# Design review: a nanobody against an XRE family regulator

The target was a DNA-binding XRE family transcriptional regulator from Alphaproteobacteria.

Target sequence: MNVEAAEDNADRAALATFRERLASGEEELIPAEIVDRLLLGESRLRVWREHRGLTVRALAERAGLAQPYLSQIETGRREGTVETYRKLAGALSLGLDDLLG

Starting nanobody, numbered sequentially along the chain: QVQLVESGGGLVQPGGSLRLSCAASRSLSEFFYLGWYRQAPGKERESVASHDSDGGIDYADSVKGRFTISRDNAKNTVYLQMNSLKPEDTAVYYCTTVEYDGETQSWGQGTQVTVSS

Co-folded model of the target and the binder:
Amino acid sequence: MNVEAAEDNADRAALATFRERLASGEEELIPAEIVDRLLLGESRLRVWREHRGLTVRALAERAGLAQPYLSQIETGRREGTVETYRKLAGALSLGLDDLLG
Amino acid sequence: QVQLVESGGGLVQPGGSLRLSCAASRSLSEFFYLGWYRQAPGKERESVASHDSDGGIDYADSVKGRFTISRDNAKNTVYLQMNSLKPEDTAVYYCTTVEYDGETQSWGQGTQVTVSS
Repeated sequence: MNVEAAEDNADRAALATFRERLASGEEELIPAEIVDRLLLGESRLRVWREHRGLTVRALAERAGLAQPYLSQIETGRREGTVETYRKLAGALSLGLDDLLG
Repeated sequence: QVQLVESGGGLVQPGGSLRLSCAASRSLSEFFYLGWYRQAPGKERESVASHDSDGGIDYADSVKGRFTISRDNAKNTVYLQMNSLKPEDTAVYYCTTVEYDGETQSWGQGTQVTVSS
């Protein structure tokens, strides 16, 4: 199996998908305020959660997570799993990479 | 899932003490988070104290120095020692656990604490 060719094809497909979503309005450009907060070192999860206007409780409910678990992930006291971040990204209407950075 | 039964609530005068107990139907080692929350009339439920699996203990600012969370693993019981009680501590107190899946949270029925002269 040619892993490099498969990776190159996946990269091209991902870029094409992003461009289609951006052109259709399905993709979101990052506001400068968000970029500023991220550059100041604030938690990606907290910044996006607050940008969406969600409390920790509301986001936890939408993501199917317990509030104390989400709180610990947001403060860095506990690392989430990939599956956990997928649920959070979905609840925030984001791509997974937007949360993982 | 897990059954949590709180006890130890009651009526107490300002400055008094109470110890709340929460008996769990499963080993406490099965949970990454053990906590006490409270809800006063007309207010949202708020975290009071927590004990996580890494040994971390947190308290709400309003209770620091007055309340102590502890656990007895042999008895599957979590405690909240409440000293120097104030009228503003009046609430229903709930025990809660979160399993390691990060999704399954369980609550007890609550126990009333009333601090009044």

All structures and outcomes described here were predicted by computation, and none was measured in an experiment.

## Round 1: D101H and E103K

The predicted effect of D101H and E103K on binding was strongly detrimental. In the binder's CDR3, Asp101 had only grazed target Tyr69, while Glu103 had formed a salt bridge with target Lys87. The variant could not be placed reliably on the target. A lysine facing Lys87 would plausibly be repelled, although His101 may also have contributed. The starting design remained the parent sequence.

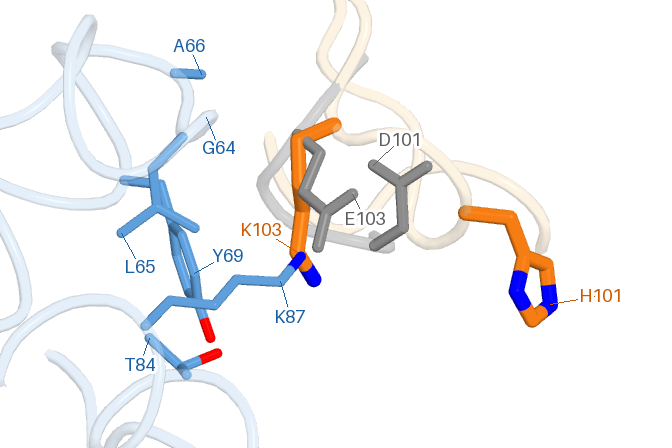
E103K and D101H near target Ala66, Tyr69 and Lys87, with old side chains in gray, new ones in orange and target residues in blue. These views use one predicted model apiece and draw its polar contacts as dashes; the text counts only contacts that most of the models share.

## Round 2: S53D and D58E

The CDR2 substitutions S53D and D58E were predicted to outperform the parent sequence. Binder Ser53 had hydrogen-bonded to target Arg78, and aspartate turned that contact into a salt bridge. At binder position 58, the longer glutamate kept the salt bridge with target Arg77. Extra negative charge probably suited this loop of adjacent arginines, though neither substitution was tested alone. Both were carried forward.

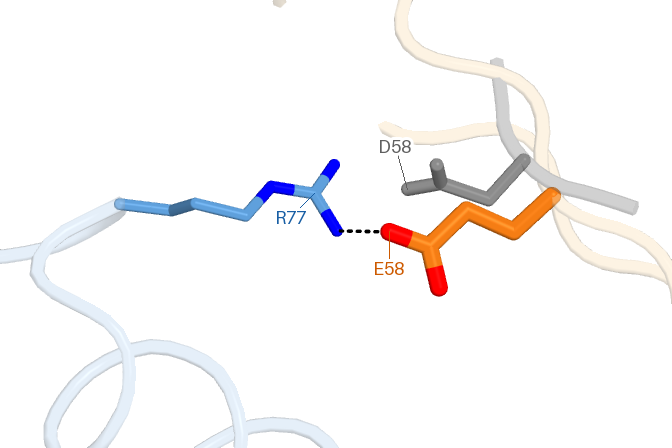
D58E beside target Arg77.

## Round 3: Y33A and E103D

When modeled together, Y33A and E103D appeared to impair binding severely. Tyr33 in the binder's CDR1 had rested against Pro68 in a target helix, and binder Glu103 had paired with target Lys87. No dependable binding arrangement emerged. Alanine removed the aromatic ring, and aspartate kept the charge but shortened its reach, so either contact could have suffered.

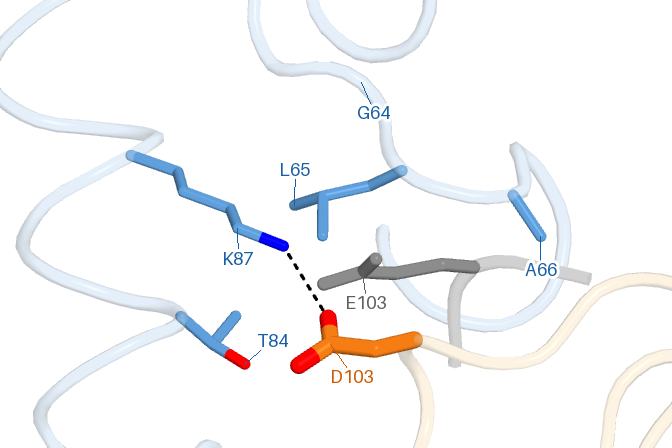
E103D near target Ala66, Thr84 and Lys87.

## Round 4: Y33F and G102D

The computed effect of Y33F and G102D on binding was highly unfavorable. Binder Phe33 still lay against target Pro68. In CDR3, however, Asp102 lost the backbone-to-backbone hydrogen bond that glycine had made with target Ala66, and binder Glu103 left target Lys87 to lean on target Tyr69. Glycine may have allowed a loop shape that aspartate could not, though the missing tyrosine hydroxyl could also have mattered.

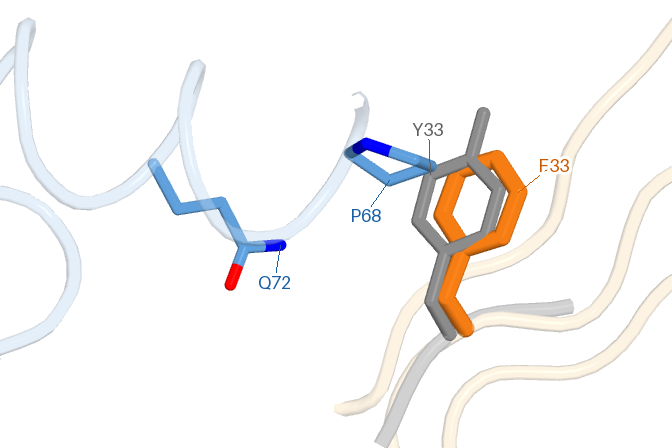
Y33F beside target Pro68 and Gln72.

## Round 5: Y33L and E103D

The pair Y33L and E103D fell far short of the parent sequence in the predictions. The binder's ring on target Pro68 became a branched aliphatic group, the acid facing target Lys87 was shortened, and the resulting complex was too uncertain to interpret. Keeping position 33 hydrophobic was apparently insufficient, at least alongside Asp103.

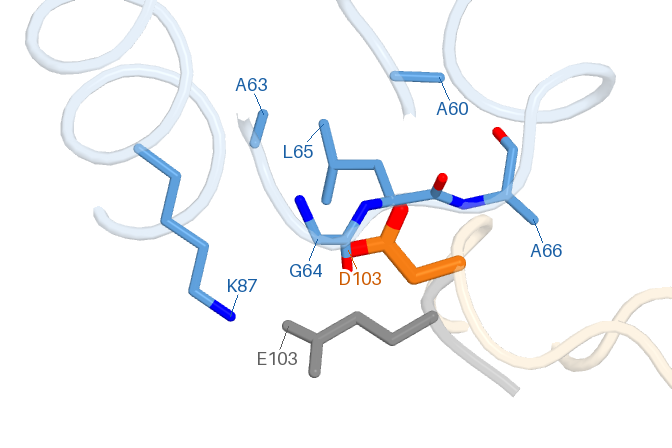
E103D near target Leu65, Ala66 and Lys87, with the variant overlaid on the earlier design's pose.

## Round 6: Y33L and E103M

This round modeled Y33L with E103M, which appeared to weaken binding greatly. The variant had no trustworthy placement. Methionine roughly matched glutamate in length but could not form a salt bridge with target Lys87. Because the binder also lost its ring against target Pro68, the two costs could not be separated.

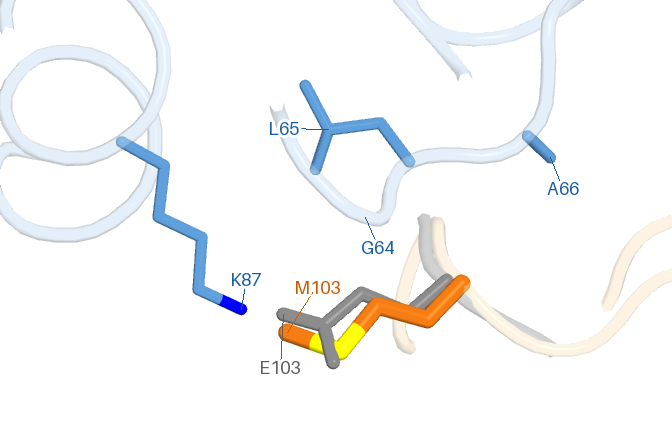
E103M near target Gly64, Leu65, Ala66 and Lys87.

## Round 7: D53R and E58N

The expected effect of D53R and E58N on binding was severely detrimental. Both of the binder's salt bridges at these positions disappeared: Arg53 found no stable partner, and Asn58 only brushed target Arg77. Binder Asp52 also traded its bridge with Arg77 for a hydrogen bond to target Gln72. Removing two acids and adding a positive charge probably left CDR2 poorly matched to the basic target loop.

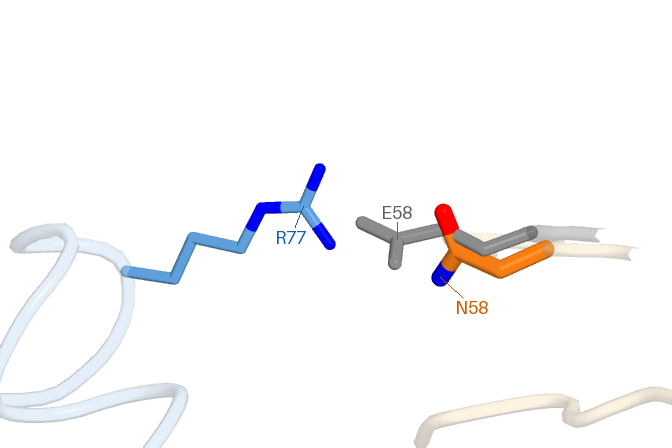
E58N beside target Arg77.

## Round 8: E58N and Y100D

Set against the parent sequence, E58N with Y100D was predicted to underperform by a wide margin. Binder Asn58 held target Arg77 through a hydrogen bond in place of a salt bridge. In CDR3, Asp100 lost tyrosine's faint contact with target Arg78. A new hydrogen bond from binder Asp52 to target Gln72 evidently did not compensate.

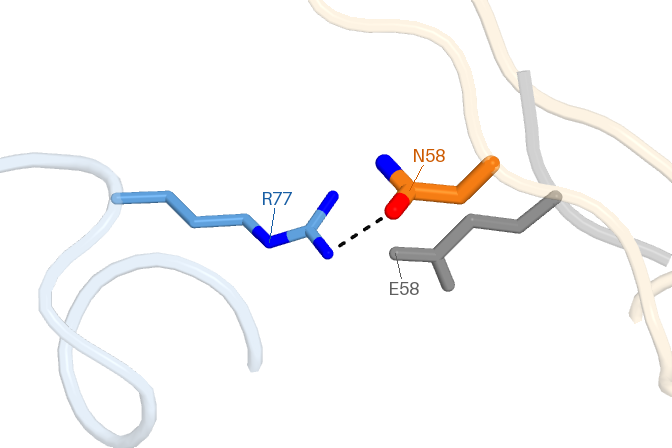
E58N with target Arg77.

## Round 9: Y33R and D53S

In the model, Y33R and D53S appeared to impair binding sharply. Arginine replaced the binder's ring on target Pro68, and the return to serine removed the acid that had paired with target Arg78. No reliable contacts could be assigned. Both substitutions shifted the binder toward positive charge, which plausibly suited this basic site poorly.

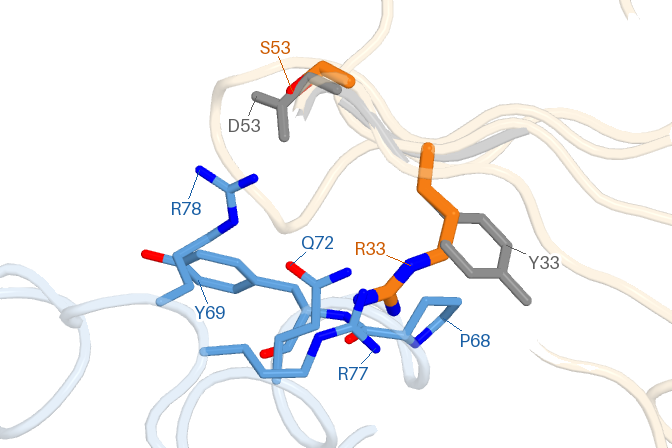
D53S and Y33R near target Pro68, Arg77 and Arg78, with the variant overlaid on the earlier design's pose.

## Round 10: F32D and Y33H

F32D and Y33H had a strongly unfavorable effect on predicted binding. Binder Phe32 had nestled against target Tyr69, Gln72 and Arg78, next to binder Tyr33 on target Pro68. With both CDR1 positions made more polar, the binding mode was unresolved. Lost nonpolar packing may have outweighed any attraction between the new acid and Arg78.

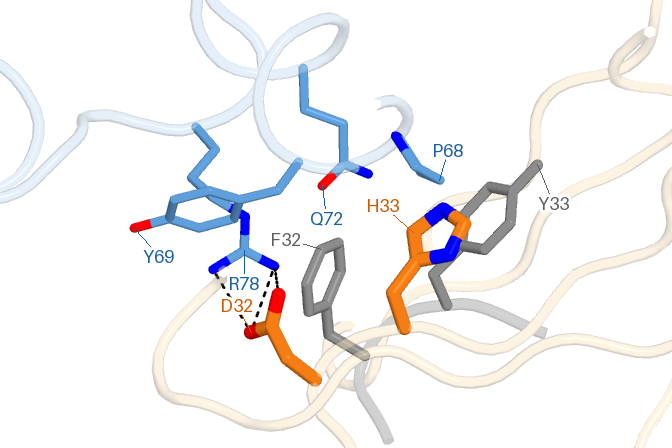
F32D and Y33H near target Pro68, Tyr69, Gln72 and Arg78.

## Round 11: Y33R and Y100F

The substitution set Y33R and Y100F was computed to stand far below the parent sequence. It yielded no convincing complex. Binder Tyr100 had only skimmed target Arg78 and lost just a hydroxyl, so replacing the ring on target Pro68 with a flexible, charged side chain seemed the likelier cause, although it was not isolated.

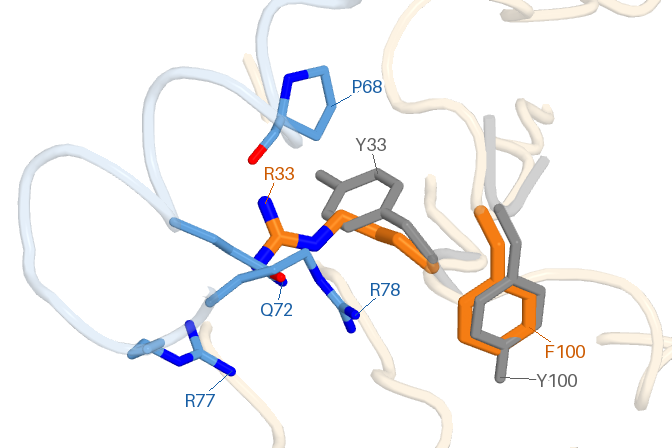
Y100F and Y33R near target Pro68, Gln72 and Arg78, with the variant overlaid on the earlier design's pose.

## Round 12: E58A and Y100E

Modeling E58A with Y100E suggested much weaker binding. Alanine gave up the binder's salt bridge with target Arg77, and Glu100 made no lasting contact where tyrosine had grazed target Arg78. As in round 8, an acid moved from position 58 to position 100 found no partner, suggesting that the location of a charge mattered beyond the net total.

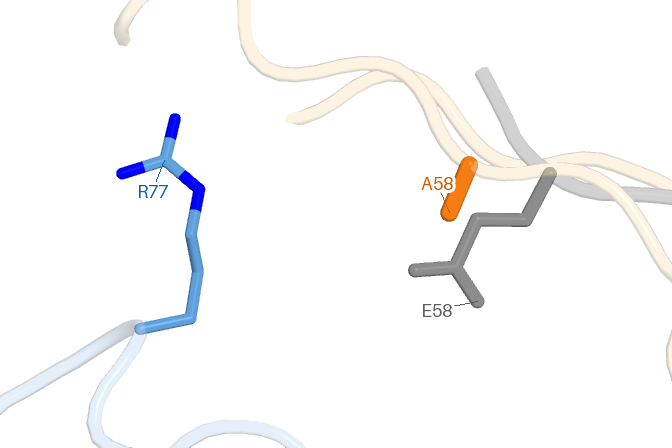
E58A beside target Arg77.

## Round 13: F32L and D52N

The predicted effect of F32L and D52N on binding was favorable. Binder Leu32 kept the packing against target Tyr69 and Arg78, and its backbone hydrogen-bonded to target Gln72. Binder Asn52 gave up the salt bridge with target Arg77 but still lay against it, and also hydrogen-bonded to Gln72. Binder Gln105 gained packing on target Pro68 relative to the parent sequence.

The smaller leucine may have let the backbone approach Gln72, while the remaining CDR2 acids perhaps made the charge at 52 dispensable. Credit could not be divided between the substitutions, and both were carried forward.

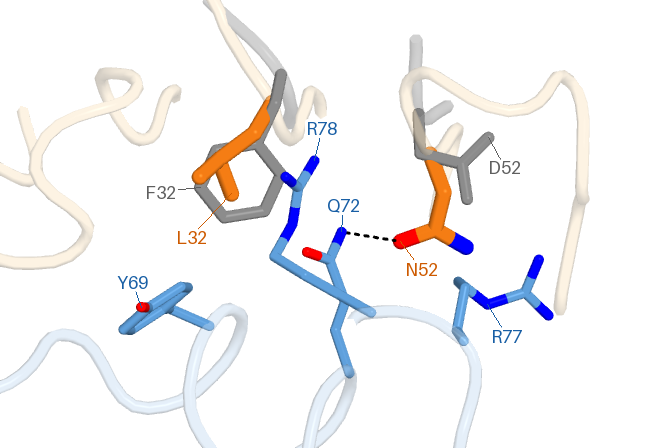
F32L and D52N near target Tyr69, Gln72, Arg77 and Arg78.

## Round 14: L32V and G56N

L32V with G56N was predicted to trail the new parent sequence badly. Binder Val32 still contacted target Tyr69 and Arg78, but its backbone hydrogen bond moved from target Gln72 to Arg78. Asn56 in CDR2, like glycine, scarcely reached target Arg77. Binder Tyr33 gained packing on Gln72, while binder Val98 lost target Pro68. The shorter, beta-branched valine may have changed how the loops sat on the helix.

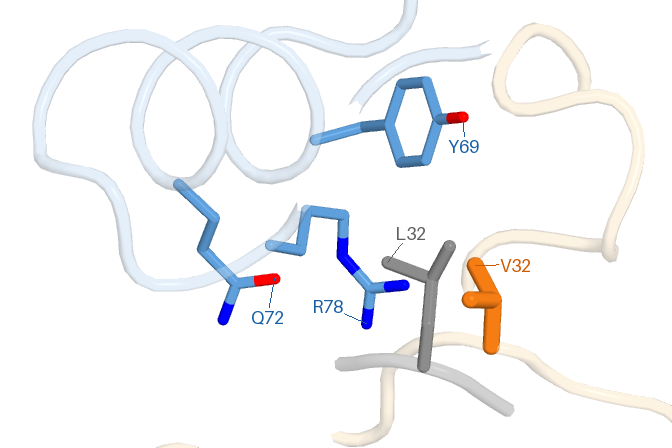
L32V near target Tyr69, Gln72 and Arg78.

## Round 15: L32Y and Y33T

As modeled, L32Y and Y33T appeared to damage binding heavily. The parent sequence's Leu32 and Tyr33 had covered target Pro68, Tyr69 and Arg78, but the variant's position was uncertain. Threonine offered little surface for the proline, and a ring at the neighboring position apparently could not stand in.

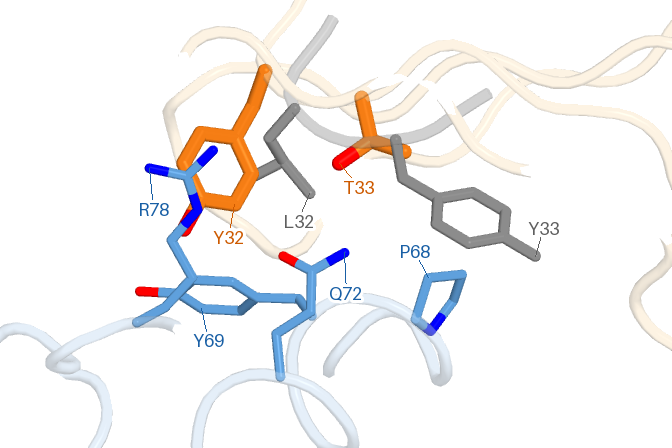
L32Y and Y33T near target Pro68, Tyr69, Gln72 and Arg78.

## Round 16: L32A and Y33F

The computed effect of L32A and Y33F on binding was very detrimental. Binder Ala32 lost leucine's packing and the hydrogen bond to target Gln72, making only a backbone hydrogen bond to target Arg78. Binder Phe33 stayed on target Pro68, but binder Val98 shifted from that proline to target Tyr69. Alanine was probably too small, although a cost from Y33F could not be excluded.

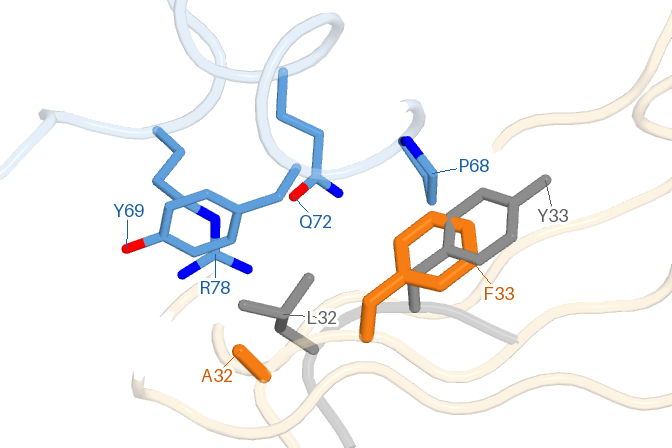
L32A and Y33F near target Pro68, Tyr69, Gln72 and Arg78.

## Round 17: G56Q and E103T

G56Q with E103T underperformed the parent sequence in the predictions. Binder Gln56 packed against target Arg77, which glycine had hardly touched. Binder Thr103 lost the salt bridge and made only glancing contacts with target Gly64, Leu65, Ala66 and Lys87. The setback was clear but milder than the earlier ones, perhaps because the new packing partly offset the lost charge pair.

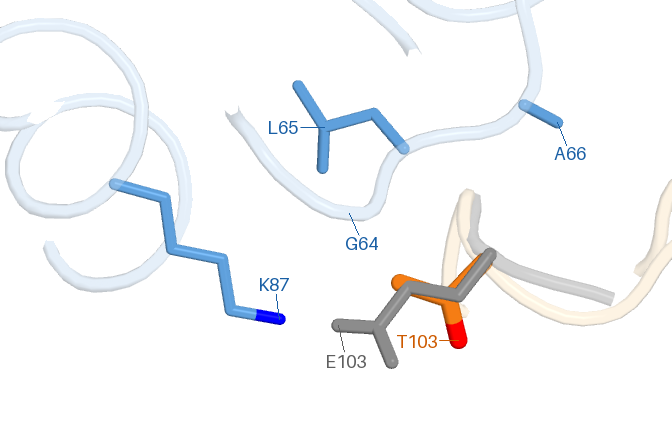
E103T near target Gly64, Leu65, Ala66 and Lys87.

## Round 18: L32R and V98M

The modeled pair L32R and V98M appeared to impair binding greatly. Binder Leu32 had lain against target Tyr69 and Arg78, and Val98 in CDR3 against target Ala66 and Pro68. Repulsion from Arg78 and crowding by the longer methionine were both plausible, but there was no credible complex in which to check either.

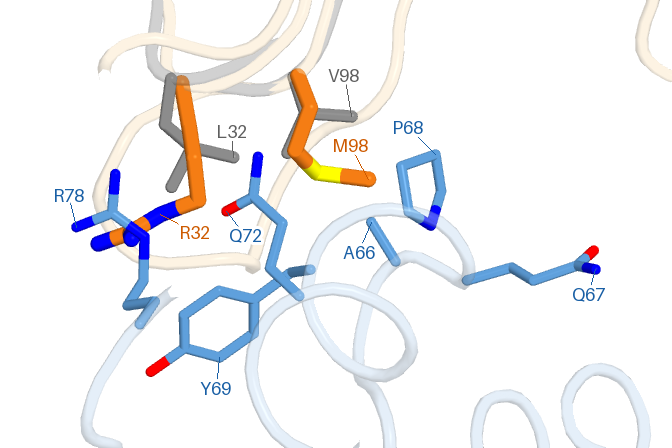
L32R and V98M near target Ala66, Pro68, Tyr69 and Arg78, with the variant overlaid on the earlier design's pose.

## Round 19: L32Y and Y100F

The expected effect of L32Y and Y100F on binding was strongly unfavorable. Binder Tyr32 still packed against target Tyr69 and Arg78 and hydrogen-bonded to the Tyr69 backbone, but the bond to target Gln72 was gone. Binder Phe100 lost the light contact with Arg78, and framework Glu44 lost its salt bridge with target Arg57. The bulkier residue at 32 may have shifted the whole nanobody.

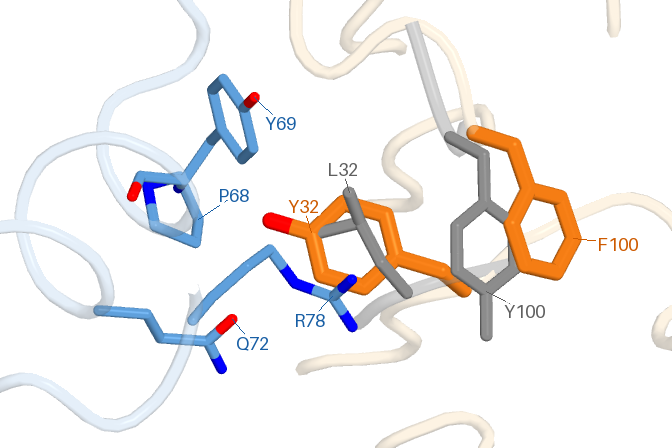
L32Y and Y100F near target Pro68, Tyr69, Gln72 and Arg78.

## Final design and what the predictions favored

The best design came from round 13 and carried F32L, D52N, S53D and D58E. It was predicted to be far better than the starting nanobody, with moderate confidence in the modeled interface.

Final sequence: QVQLVESGGGLVQPGGSLRLSCAASRSLSEFLYLGWYRQAPGKERESVASHNDDGGIEYADSVKGRFTISRDNAKNTVYLQMNSLKPEDTAVYYCTTVEYDGETQSWGQGTQVTVSS

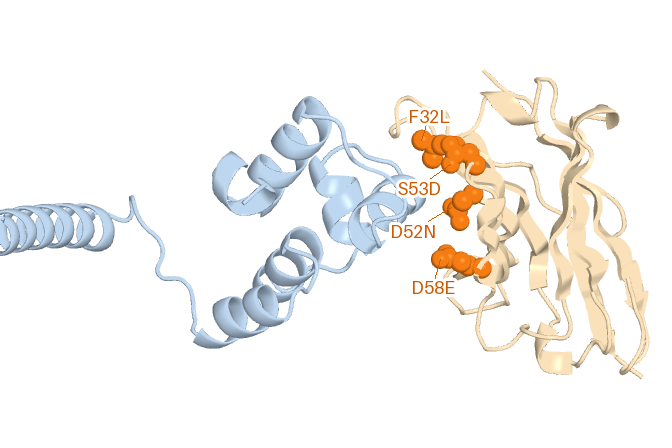
The final complex, with the target in pale blue, the binder in pale orange and the F32L, D52N, S53D and D58E side chains as orange spheres.

The predictions favored acids placed directly opposite the target's basic residues. In the final design, binder Asp53 paired with target Arg78, binder Asp54 and Glu58 with target Arg77, binder Glu103 with target Lys87, and binder Glu44 with target Arg57. A neutral amide served at binder position 52, hydrogen-bonding to target Gln72.

Around target Ala66, Pro68 and Tyr69, they favored closely fitted binder residues: a medium-sized leucine at 32, tyrosine at 33, and glycine at 102 for its backbone hydrogen bond. Binder Val98 and Gln105 completed that packing, though the first was varied only once and the second never.

Since every round changed two residues, the cautions rested on combinations. The predictions argued against replacing binder Tyr33 or Gly102, removing or shortening the glutamate at 103, neutralizing Glu58 even with an acid added at 100, and putting a small, charged or tyrosine side chain at 32. Every variant that introduced lysine or arginine against this already basic surface was predicted to fare far worse.